# Replacements on an antibody Fv against a Flavobacteriaceae CoA-binding protein

The target is a CoA-binding protein from Flavobacteriaceae, and the binder is an antibody Fv. Every structure and every outcome described here was computed, not measured, so whether any of these designs really binds is unknown. Residues are numbered sequentially along each chain.

Target: MCKTLVFGASLKSNRYSNLAVNRLVENGFETQAFGIKPGTISTIKVTENLGEIANIDIVTLYMRSELQKKYYKEIVGLQPQTVIFNPGTENVEFYDILRENNIEVLVACTLVLLSTRQYGCK

Starting design: VH: QVQLQESGPGLVKPSETLSLTCTVSGGSISSEMHSDTWIRQSPGKGLEWIGHIINNVITYYNPSLKSRLTISIDTSKTQFSLKLSSVTAADTAIYYCVRTYDRTRETIWGQGTMVTVSS VL: DIQMTQSPSSLSASVGDRVTITCQASQDIDDIVNWYQQKPGKAPKLLIYDATKLQTGVPSRFSGSGSGTDFTFTISSLQPEDIATYFCQHADLKTQAFGGGTKVEIK

Modelled complex:
Amino acid sequence: MCKTLVFGASLKSNRYSNLAVNRLVENGFETQAFGIKPGTISTIKVTENLGEIANIDIVTLYMRSELQKKYYKEIVGLQPQTVIFNPGTENVEFYDILRENNIEVLVACTLVLLSTRQYGCK
Amino acid sequence: QVQLQESGPGLVKPSETLSLTCTVSGGSISSEMHSDTWIRQSPGKGLEWIGHIINNVITYYNPSLKSRLTISIDTSKTQFSLKLSSVTAADTAIYYCVRTYDRTRETIWGQGTMVTVSS
Amino acid sequence: DIQMTQSPSSLSASVGDRVTITCQASQDIDDIVNWYQQKPGKAPKLLIYDATKLQTGVPSRFSGSGSGTDFTFTISSLQPEDIATYFCQHADLKTQAFGGGTKVEIK
Repeated sequence: MCKTLVFGASLKSNRYSNLAVNRLVENGFETQAFGIKPGTISTIKVTENLGEIANIDIVTLYMRSELQKKYYKEIVGLQPQTVIFNPGTENVEFYDILRENNIEVLVACTLVLLSTRQYGCK
Repeated sequence: QVQLQESGPGLVKPSETLSLTCTVSGGSISSEMHSDTWIRQSPGKGLEWIGHIINNVITYYNPSLKSRLTISIDTSKTQFSLKLSSVTAADTAIYYCVRTYDRTRETIWGQGTMVTVSS
Repeated sequence: DIQMTQSPSSLSASVGDRVTITCQASQDIDDIVNWYQQKPGKAPKLLIYDATKLQTGVPSRFSGSGSGTDFTFTISSLQPEDIATYFCQHADLKTQAFGGGTKVEIK
């Protein structure tokens, strides 16, 4: 199983990023979460400190393109295999940066990938 | 601007299947994460959640209706549907389709369609 | 399964009055509560989401408060166009529930 970072995780159970954390854990993926408010989703602690996060294979973005700009260097520095851009998070500038650093860009919905058994590492 | 329109027969006989379709127009097919919901309103029960589809793939149903209920989607026609089997007079209501966008919490209701269950 | 208990079922108030409507959830639902206005023959219109946040285009005389199990909706100065039925709703991604509604009339 590959390790996933949910980037832009919400503590609120009416948000897709919250459901994504729960669904990743339910499907047996090792999961970390980064968000603006620290707390817990299921068994997963949400940290506001990226320095606590390491050994990530997949980053799934739940953050709009304007906010992503603040984190380009940090996300590239994690050296994931893949960054997933969920609907509404598309960012052509970031696609180019990721590809220049040999990181795969996947424009897809994480919840769809999990539900259709397409989620995982190479 | 996104709009929702319910369609289907207004009269259904007891024990038959109620079948409704919601057509979504005026929006981008995959630009934003959303949930598509069926809600009904009757004088006896007020507003009642029937069920919904999250981002075209994950369904959750009201447990009281689950044994009779199917919600499905046709992404090629930007439609989602409701089938409720074995209907009785208790299923007479105005049926609404509703879309909620995850990021903005924008919530868009159809205008509603009256369904009467009568012999 | 979550139940929302809304009160009162109806009220009458004069123009300019402060109107307060309450909802109680059967369990802790954080702040995941919406408030709707419904006029006769129309679909409900969202006014407040996440217990306190005003939907775009909604007048500031409408407000919401609460967290956990107890929620309040307030019209600070009732206007004639505010005659409607008001509903609370809990709506997370797995389940939804509505309050029974409060009919607001002018007198």

In the starting model, the heavy chain sat over the target helix that begins at Tyr16. Heavy-chain Met33 lay among Tyr16, Tyr62, Asn86 and Pro87 of the target, while heavy-chain Val57 and Ile58 reached a second helix at Val112 and Leu111. The light chain covered the target loop Lys12 to Arg15, with Asp31 and Asp50 forming salt bridges there. Each trial below changed the running best, which at first was this design.

## Trial 1: light-chain Leu93Phe

Light-chain Leu93, in CDR-L3, paired backbone to backbone with target Ser13, and its side chain packed against Asn14, Arg15, Tyr16 and Leu19 of the target. The replacement put an aromatic ring there.

The Leu93Phe variant was predicted to show binding on par with the running best, which stayed as it was. Phe93 kept the same four packing partners but lost the backbone pairing with Ser13. Both side chains are large and hydrophobic, which may be why the swap was tolerated.

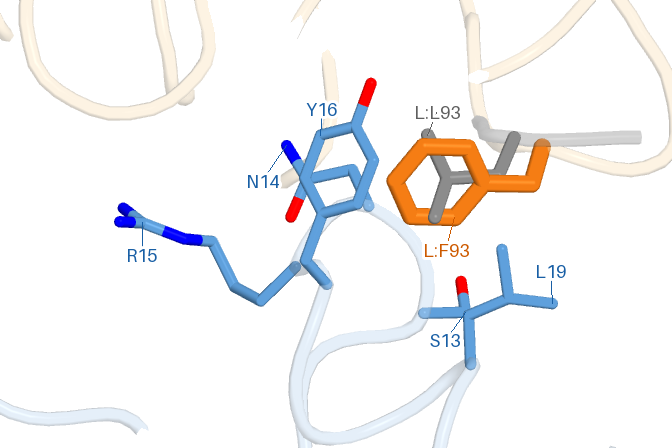
Light-chain Leu93Phe near target Ser13, Asn14, Arg15, Tyr16 and Leu19, with the old side chain in gray, the new one in orange and the target's residues in blue. Only one of the repeated predictions is pictured each time, with dashes for its possible hydrogen bonds; the text follows the consensus of the predictions, so the two can differ.

## Trial 2: heavy-chain Asn55Asp + light-chain Ile32Ala

Heavy-chain Asn55, in CDR-H2, made a backbone hydrogen bond to target Tyr16 and packed on it. Light-chain Ile32, in CDR-L1, packed on target Lys12, Ser13 and Asn14. One replacement added a negative charge, and the other cut a side chain down to a methyl group.

As a result of Asn55Asp + Ile32Ala, predicted affinity decreased, and the running best was kept. Asp55 held its contacts with Tyr16 and added Cys109, but Ala32 had no steady contact with the target. The lost hydrophobic contact probably contributed, though the trial cannot separate the two replacements.

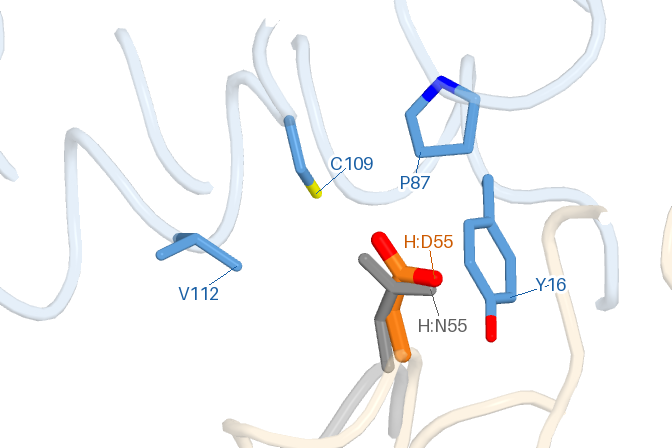
Heavy-chain Asn55Asp near target Tyr16, Pro87, Cys109 and Val112.

## Trial 3: heavy-chain Arg103Leu

Heavy-chain Arg103, in CDR-H3, made only slight contact with the target, at Arg15. The replacement exchanged a long, positively charged side chain for a shorter, greasy one.

Owing to Arg103Leu, the modelled complex strengthened, and this variant became the running best. Leu103 lay lightly against Arg15, Tyr62, Arg64, Gly88 and Thr89 of the target. Elsewhere, heavy-chain Tyr60 gained a hydrogen bond to target Arg23, while light-chain Asp50 lost one to Asn14. A likely reason is that a neutral side chain suits a place beside two target arginines better than another positive charge.

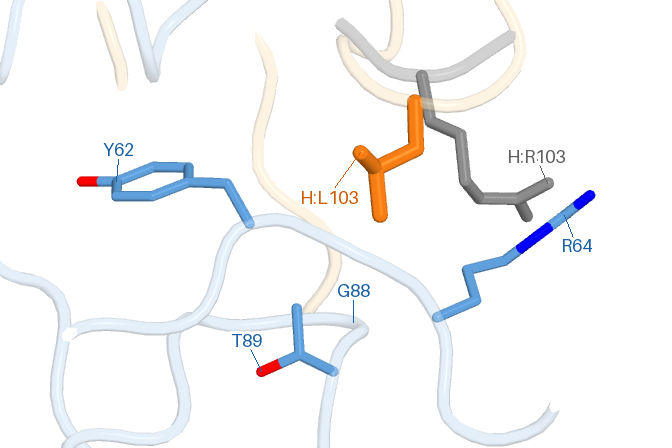
Heavy-chain Arg103Leu near target Tyr62, Arg64, Gly88 and Thr89.

## Trial 4: heavy-chain Arg105Gln + light-chain Asp50Glu

Heavy-chain Arg105, in CDR-H3, packed on target Arg15 despite their like charges, and its side chain hydrogen-bonded to the backbone of Asn14. Light-chain Asp50, in CDR-L2, formed salt bridges with target Lys12 and Arg15. The first replacement removed a charge, and the second kept the charge on a longer side chain.

With Arg105Gln + Asp50Glu, the predicted association of this binder with the target seemed to improve, and the pair was carried forward. Gln105 still packed on Arg15 and hydrogen-bonded to Asn14. Glu50 kept both salt bridges and also hydrogen-bonded to Asn14. Less positive charge facing Arg15 is a plausible benefit, but the two replacements were not tested apart.

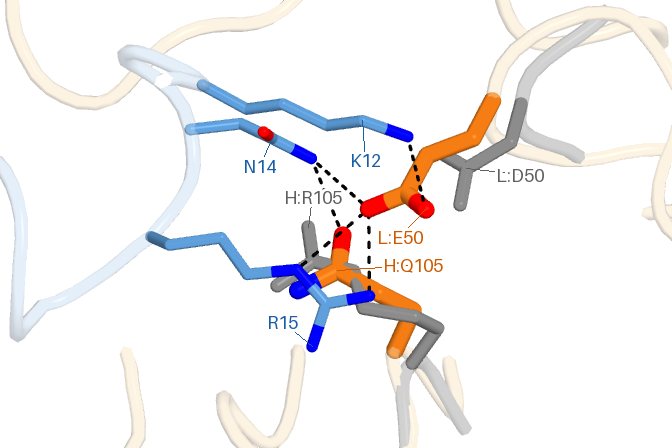
Heavy-chain Arg105Gln and light-chain Asp50Glu near target Lys12, Asn14 and Arg15.

## Trial 5: heavy-chain Thr104Trp + light-chain Asp92Thr

Heavy-chain Thr104, in CDR-H3, only grazed target Arg64. Light-chain Asp92, in CDR-L3, hydrogen-bonded to target Ser13 and packed on Ser13 and Asn14. The replacements brought in a very large aromatic side chain and a small uncharged one.

Thr104Trp + Asp92Thr seemed to diminish the computed affinity greatly, so neither was kept. Trp104 found no steady contact, and Thr92 only packed on Ser13. Heavy-chain Glu32 lost a salt bridge with target Arg64, and Met33 let go of Tyr62 and Asn86. The bulk of tryptophan may have disturbed its neighbors, but the trial does not isolate it.

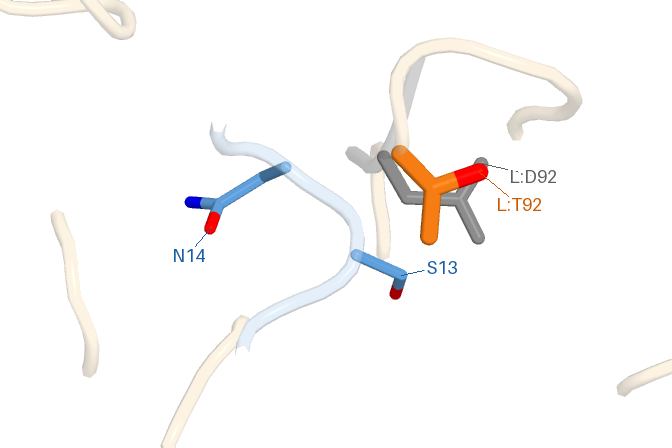
Light-chain Asp92Thr near target Ser13 and Asn14.

## Trial 6: heavy-chain Asn55Val

Position 55 of the heavy chain came up again, this time alone. In the running best, Asn55 made its backbone hydrogen bond to target Tyr16 and packed on Tyr16 and Cys109. The replacement was a compact hydrophobic residue.

The Asn55Val variant was predicted to bind more strongly than the running best, and it took over that place. Val55 gave up the backbone hydrogen bond but packed on Tyr16, Cys109 and Val112. On the light chain, Leu93 lost its backbone pairing with Ser13, while Asp92 gained a hydrogen bond to the backbone of Asn14. A nonpolar side chain probably suits this largely nonpolar patch better than an amide.

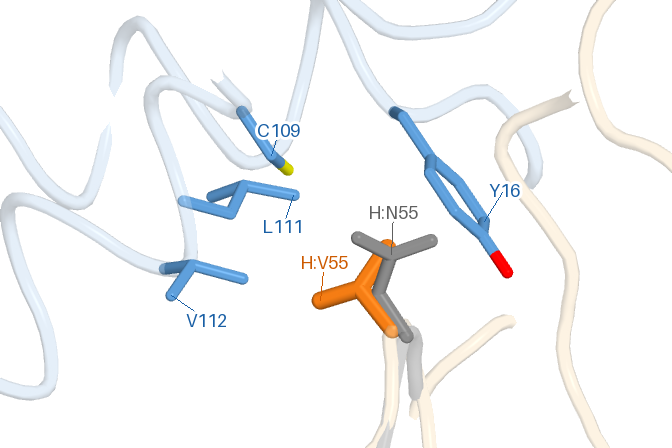
Heavy-chain Asn55Val near target Tyr16, Cys109, Leu111 and Val112.

## Trial 7: light-chain Asp92Ser + light-chain Leu93Ile

These neighbors in CDR-L3 both faced the target's loop. Asp92 hydrogen-bonded to Ser13 and to the backbone of Asn14, and Leu93 packed on Asn14, Tyr16 and Leu19. One replacement removed a charge, and the other only reshaped a hydrophobic side chain.

As a result of Asp92Ser + Leu93Ile, predicted affinity held, and the running best was unchanged. Ser92 kept only its packing on Ser13. Ile93 kept Leu93's partners, added Ser13 and restored the backbone pairing there. That gain may have offset the lost hydrogen bonds.

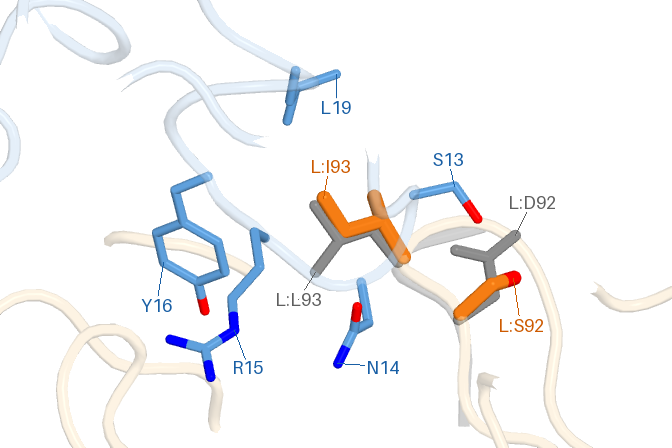
Light-chain Asp92Ser and Leu93Ile near target Ser13, Asn14, Arg15, Tyr16 and Leu19.

## Trial 8: heavy-chain Ser31Phe + light-chain Asp92Asn

Heavy-chain Ser31, in CDR-H1, brushed target Pro87, Gly88 and Glu90. Light-chain Asp92 had the same contacts as before Trial 7. The replacements were a large aromatic ring and a neutral side chain close to aspartate in size.

Owing to Ser31Phe + Asp92Asn, the complex was expected to stay intact as before, and neither was adopted. Phe31 only grazed Pro87, and Asn92 packed on Ser13 without aspartate's hydrogen bonds. Light-chain Leu93 regained its backbone pairing with Ser13, which may have compensated.

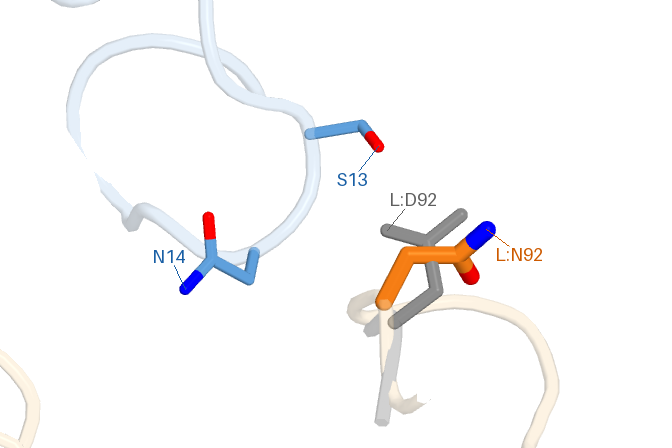
Light-chain Asp92Asn near target Ser13 and Asn14.

## Trial 9: heavy-chain Thr100Phe

Heavy-chain Thr100, in CDR-H3, sat at the margin of the interface, with only a faint contact to target Tyr16. The replacement was much larger and aromatic.

With Thr100Phe, the modelled association of this binder with the target seemed to hold, and the running best stood. Phe100 touched Tyr16 no more than threonine had. With so little contact either way, a small effect is unsurprising.

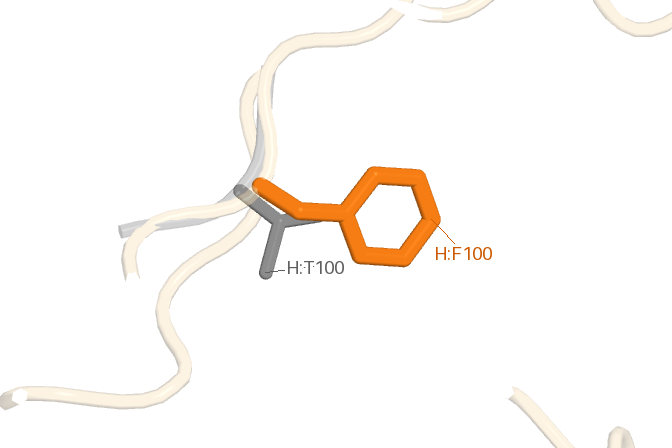
Heavy-chain Thr100Phe, with no target residue close enough to be drawn.

## Trial 10: heavy-chain Tyr60Phe

Heavy-chain Tyr60, in CDR-H2, hydrogen-bonded to target Arg23. Phenylalanine keeps the ring but lacks the hydroxyl.

Tyr60Phe seemed to leave the predicted affinity intact, and tyrosine stayed in the running best. Phe60 lost the hydrogen bond and kept only a light touch on Arg23. That bond therefore appears to add little in the model.

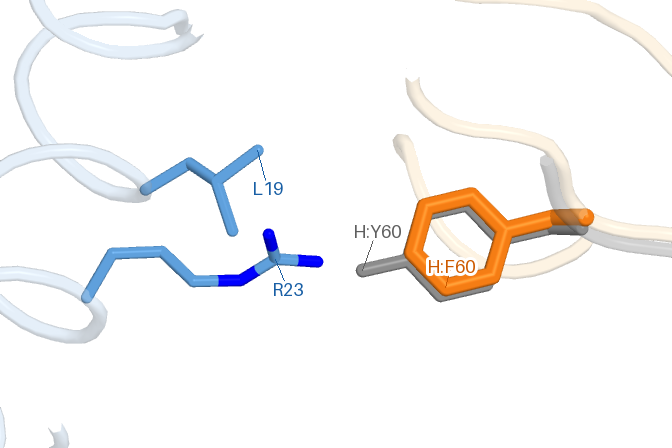
Heavy-chain Tyr60Phe near target Leu19 and Arg23.

## Trial 11: light-chain Asp31Glu

Light-chain Asp31, in CDR-L1, formed a salt bridge with target Lys12. Glutamate carries the same charge on a side chain one carbon longer.

The Asp31Glu variant was predicted to show binding on par with the running best, which kept aspartate. Glu31 formed the same salt bridge, so charge probably matters more than length here.

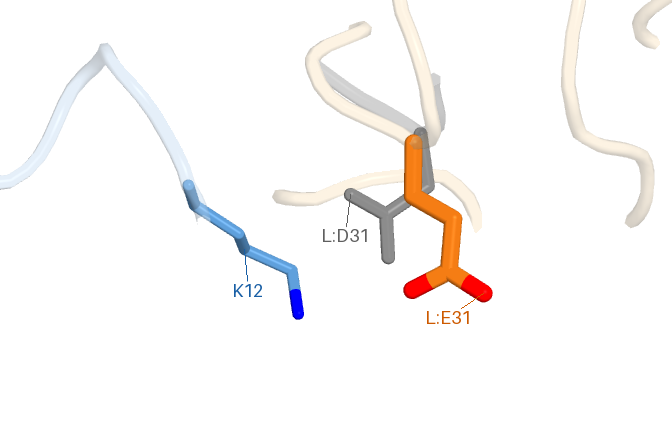
Light-chain Asp31Glu near target Lys12.

## Trial 12: heavy-chain Asp102Trp

Heavy-chain Asp102, in CDR-H3, made a backbone hydrogen bond to target Arg15, while its side chain hydrogen-bonded to the backbone of Tyr16 and packed on that residue. The replacement exchanged a small acid for the largest natural side chain.

As a result of Asp102Trp, predicted affinity decreased sharply, and the replacement was dropped. The whole binder settled in a different position. Trp102 packed on Tyr16, Cys109 and Leu111, but heavy-chain Met33 lost Tyr16 and Tyr62. Tryptophan was probably too bulky for the original arrangement.

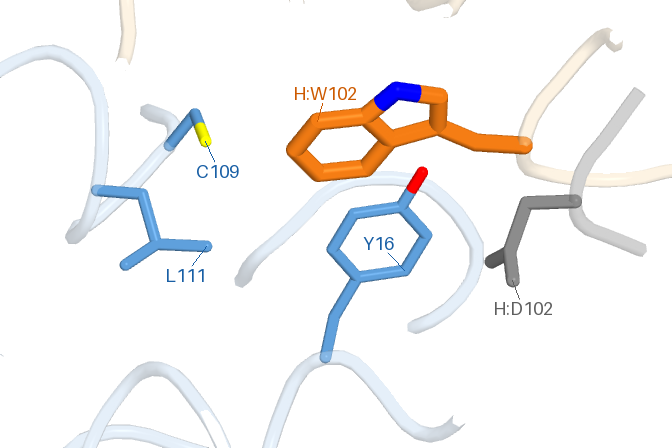
Heavy-chain Asp102Trp near target Tyr16, Cys109 and Leu111, with the old binder laid onto the new pose.

## Trial 13: heavy-chain His34Gln

Heavy-chain His34, in CDR-H1, met the target through a backbone hydrogen bond to Tyr16. The replacement was another polar residue, without the ring.

Owing to His34Gln, the complex was predicted to weaken, and histidine remained. Gln34 made the same backbone hydrogen bond, but neighboring Met33 lost its backbone pairing with target Pro87, and Glu32 lost its packing on Gly88. The contacts do not show why this replacement would cause those losses.

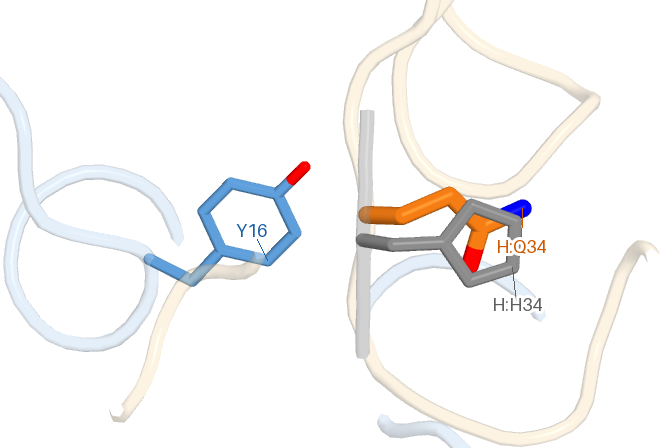
Heavy-chain His34Gln near target Tyr16.

## Trial 14: light-chain Ile32Tyr

Light-chain Ile32 packed on target Lys12, Ser13 and Asn14. The replacement was larger, aromatic and able to hydrogen-bond.

With Ile32Tyr, the computed association of this binder with the target seemed to deteriorate, and isoleucine was retained. Tyr32 packed on Lys12 and Asn14 and hydrogen-bonded to the backbone of Ser13. However, heavy-chain Asp102 and Leu103 lost backbone hydrogen bonds to Arg15, and Gln105 lost its bond to Asn14. The larger side chain may have cost more around it than it gained.

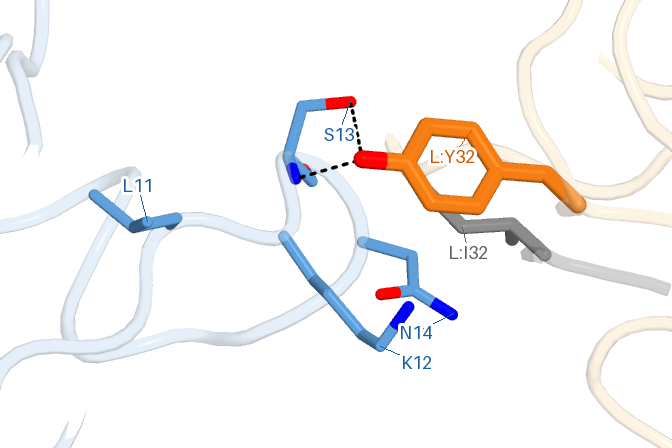
Light-chain Ile32Tyr near target Leu11, Lys12, Ser13 and Asn14.

## The overall best

The best design was the one reached in Trial 6. It combined heavy-chain Arg103Leu, Arg105Gln and Asn55Val with light-chain Asp50Glu, and was predicted to bind far better than the starting design.

Final design: VH: QVQLQESGPGLVKPSETLSLTCTVSGGSISSEMHSDTWIRQSPGKGLEWIGHIIVNVITYYNPSLKSRLTISIDTSKTQFSLKLSSVTAADTAIYYCVRTYDLTQETIWGQGTMVTVSS VL: DIQMTQSPSSLSASVGDRVTITCQASQDIDDIVNWYQQKPGKAPKLLIYEATKLQTGVPSRFSGSGSGTDFTFTISSLQPEDIATYFCQHADLKTQAFGGGTKVEIK

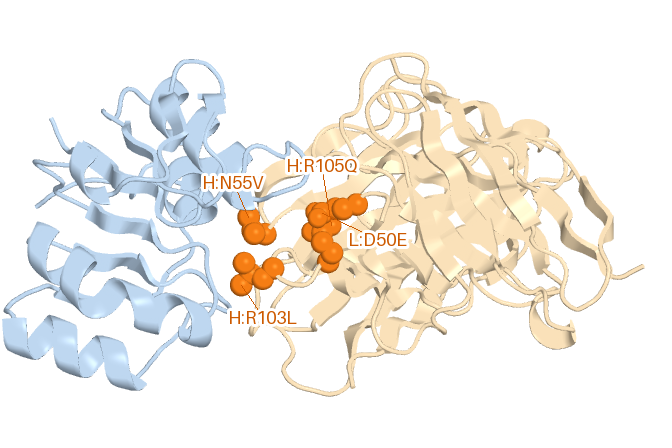
The whole final complex, with the target in pale blue, the binder in pale orange and the side chains that differ from the start as orange spheres.

## What this target wants from a binder

The predictions favor a hydrophobic heavy-chain surface over Tyr16, Cys109, Leu111 and Val112 of the target. Valine at heavy-chain 55 suited it better than asparagine; aspartate there fared worse, but only alongside another change. Heavy-chain Met33 belongs to the same core, and its contacts shrank in both of the large failures.

Around target Lys12 and Arg15, the predictions favor acidic side chains at light-chain 31 and 50. At 31, either acid served. Facing Arg15 and Arg64, heavy-chain CDR-H3 did better with leucine at 103, and probably with glutamine at 105, than with arginines.

Light-chain 32 favors isoleucine: tyrosine was worse, and alanine was worse in a paired trial. Light-chain 93 accepts leucine or phenylalanine, and apparently isoleucine. Light-chain 92 looks permissive toward serine and asparagine, while threonine appeared only in a pair that fared far worse; every test there was paired.

What to avoid is tryptophan at heavy-chain 102, probably also at 104, and extra positive charge near the target's arginines. Heavy-chain His34 is best left alone, even though its visible contact is only through the backbone.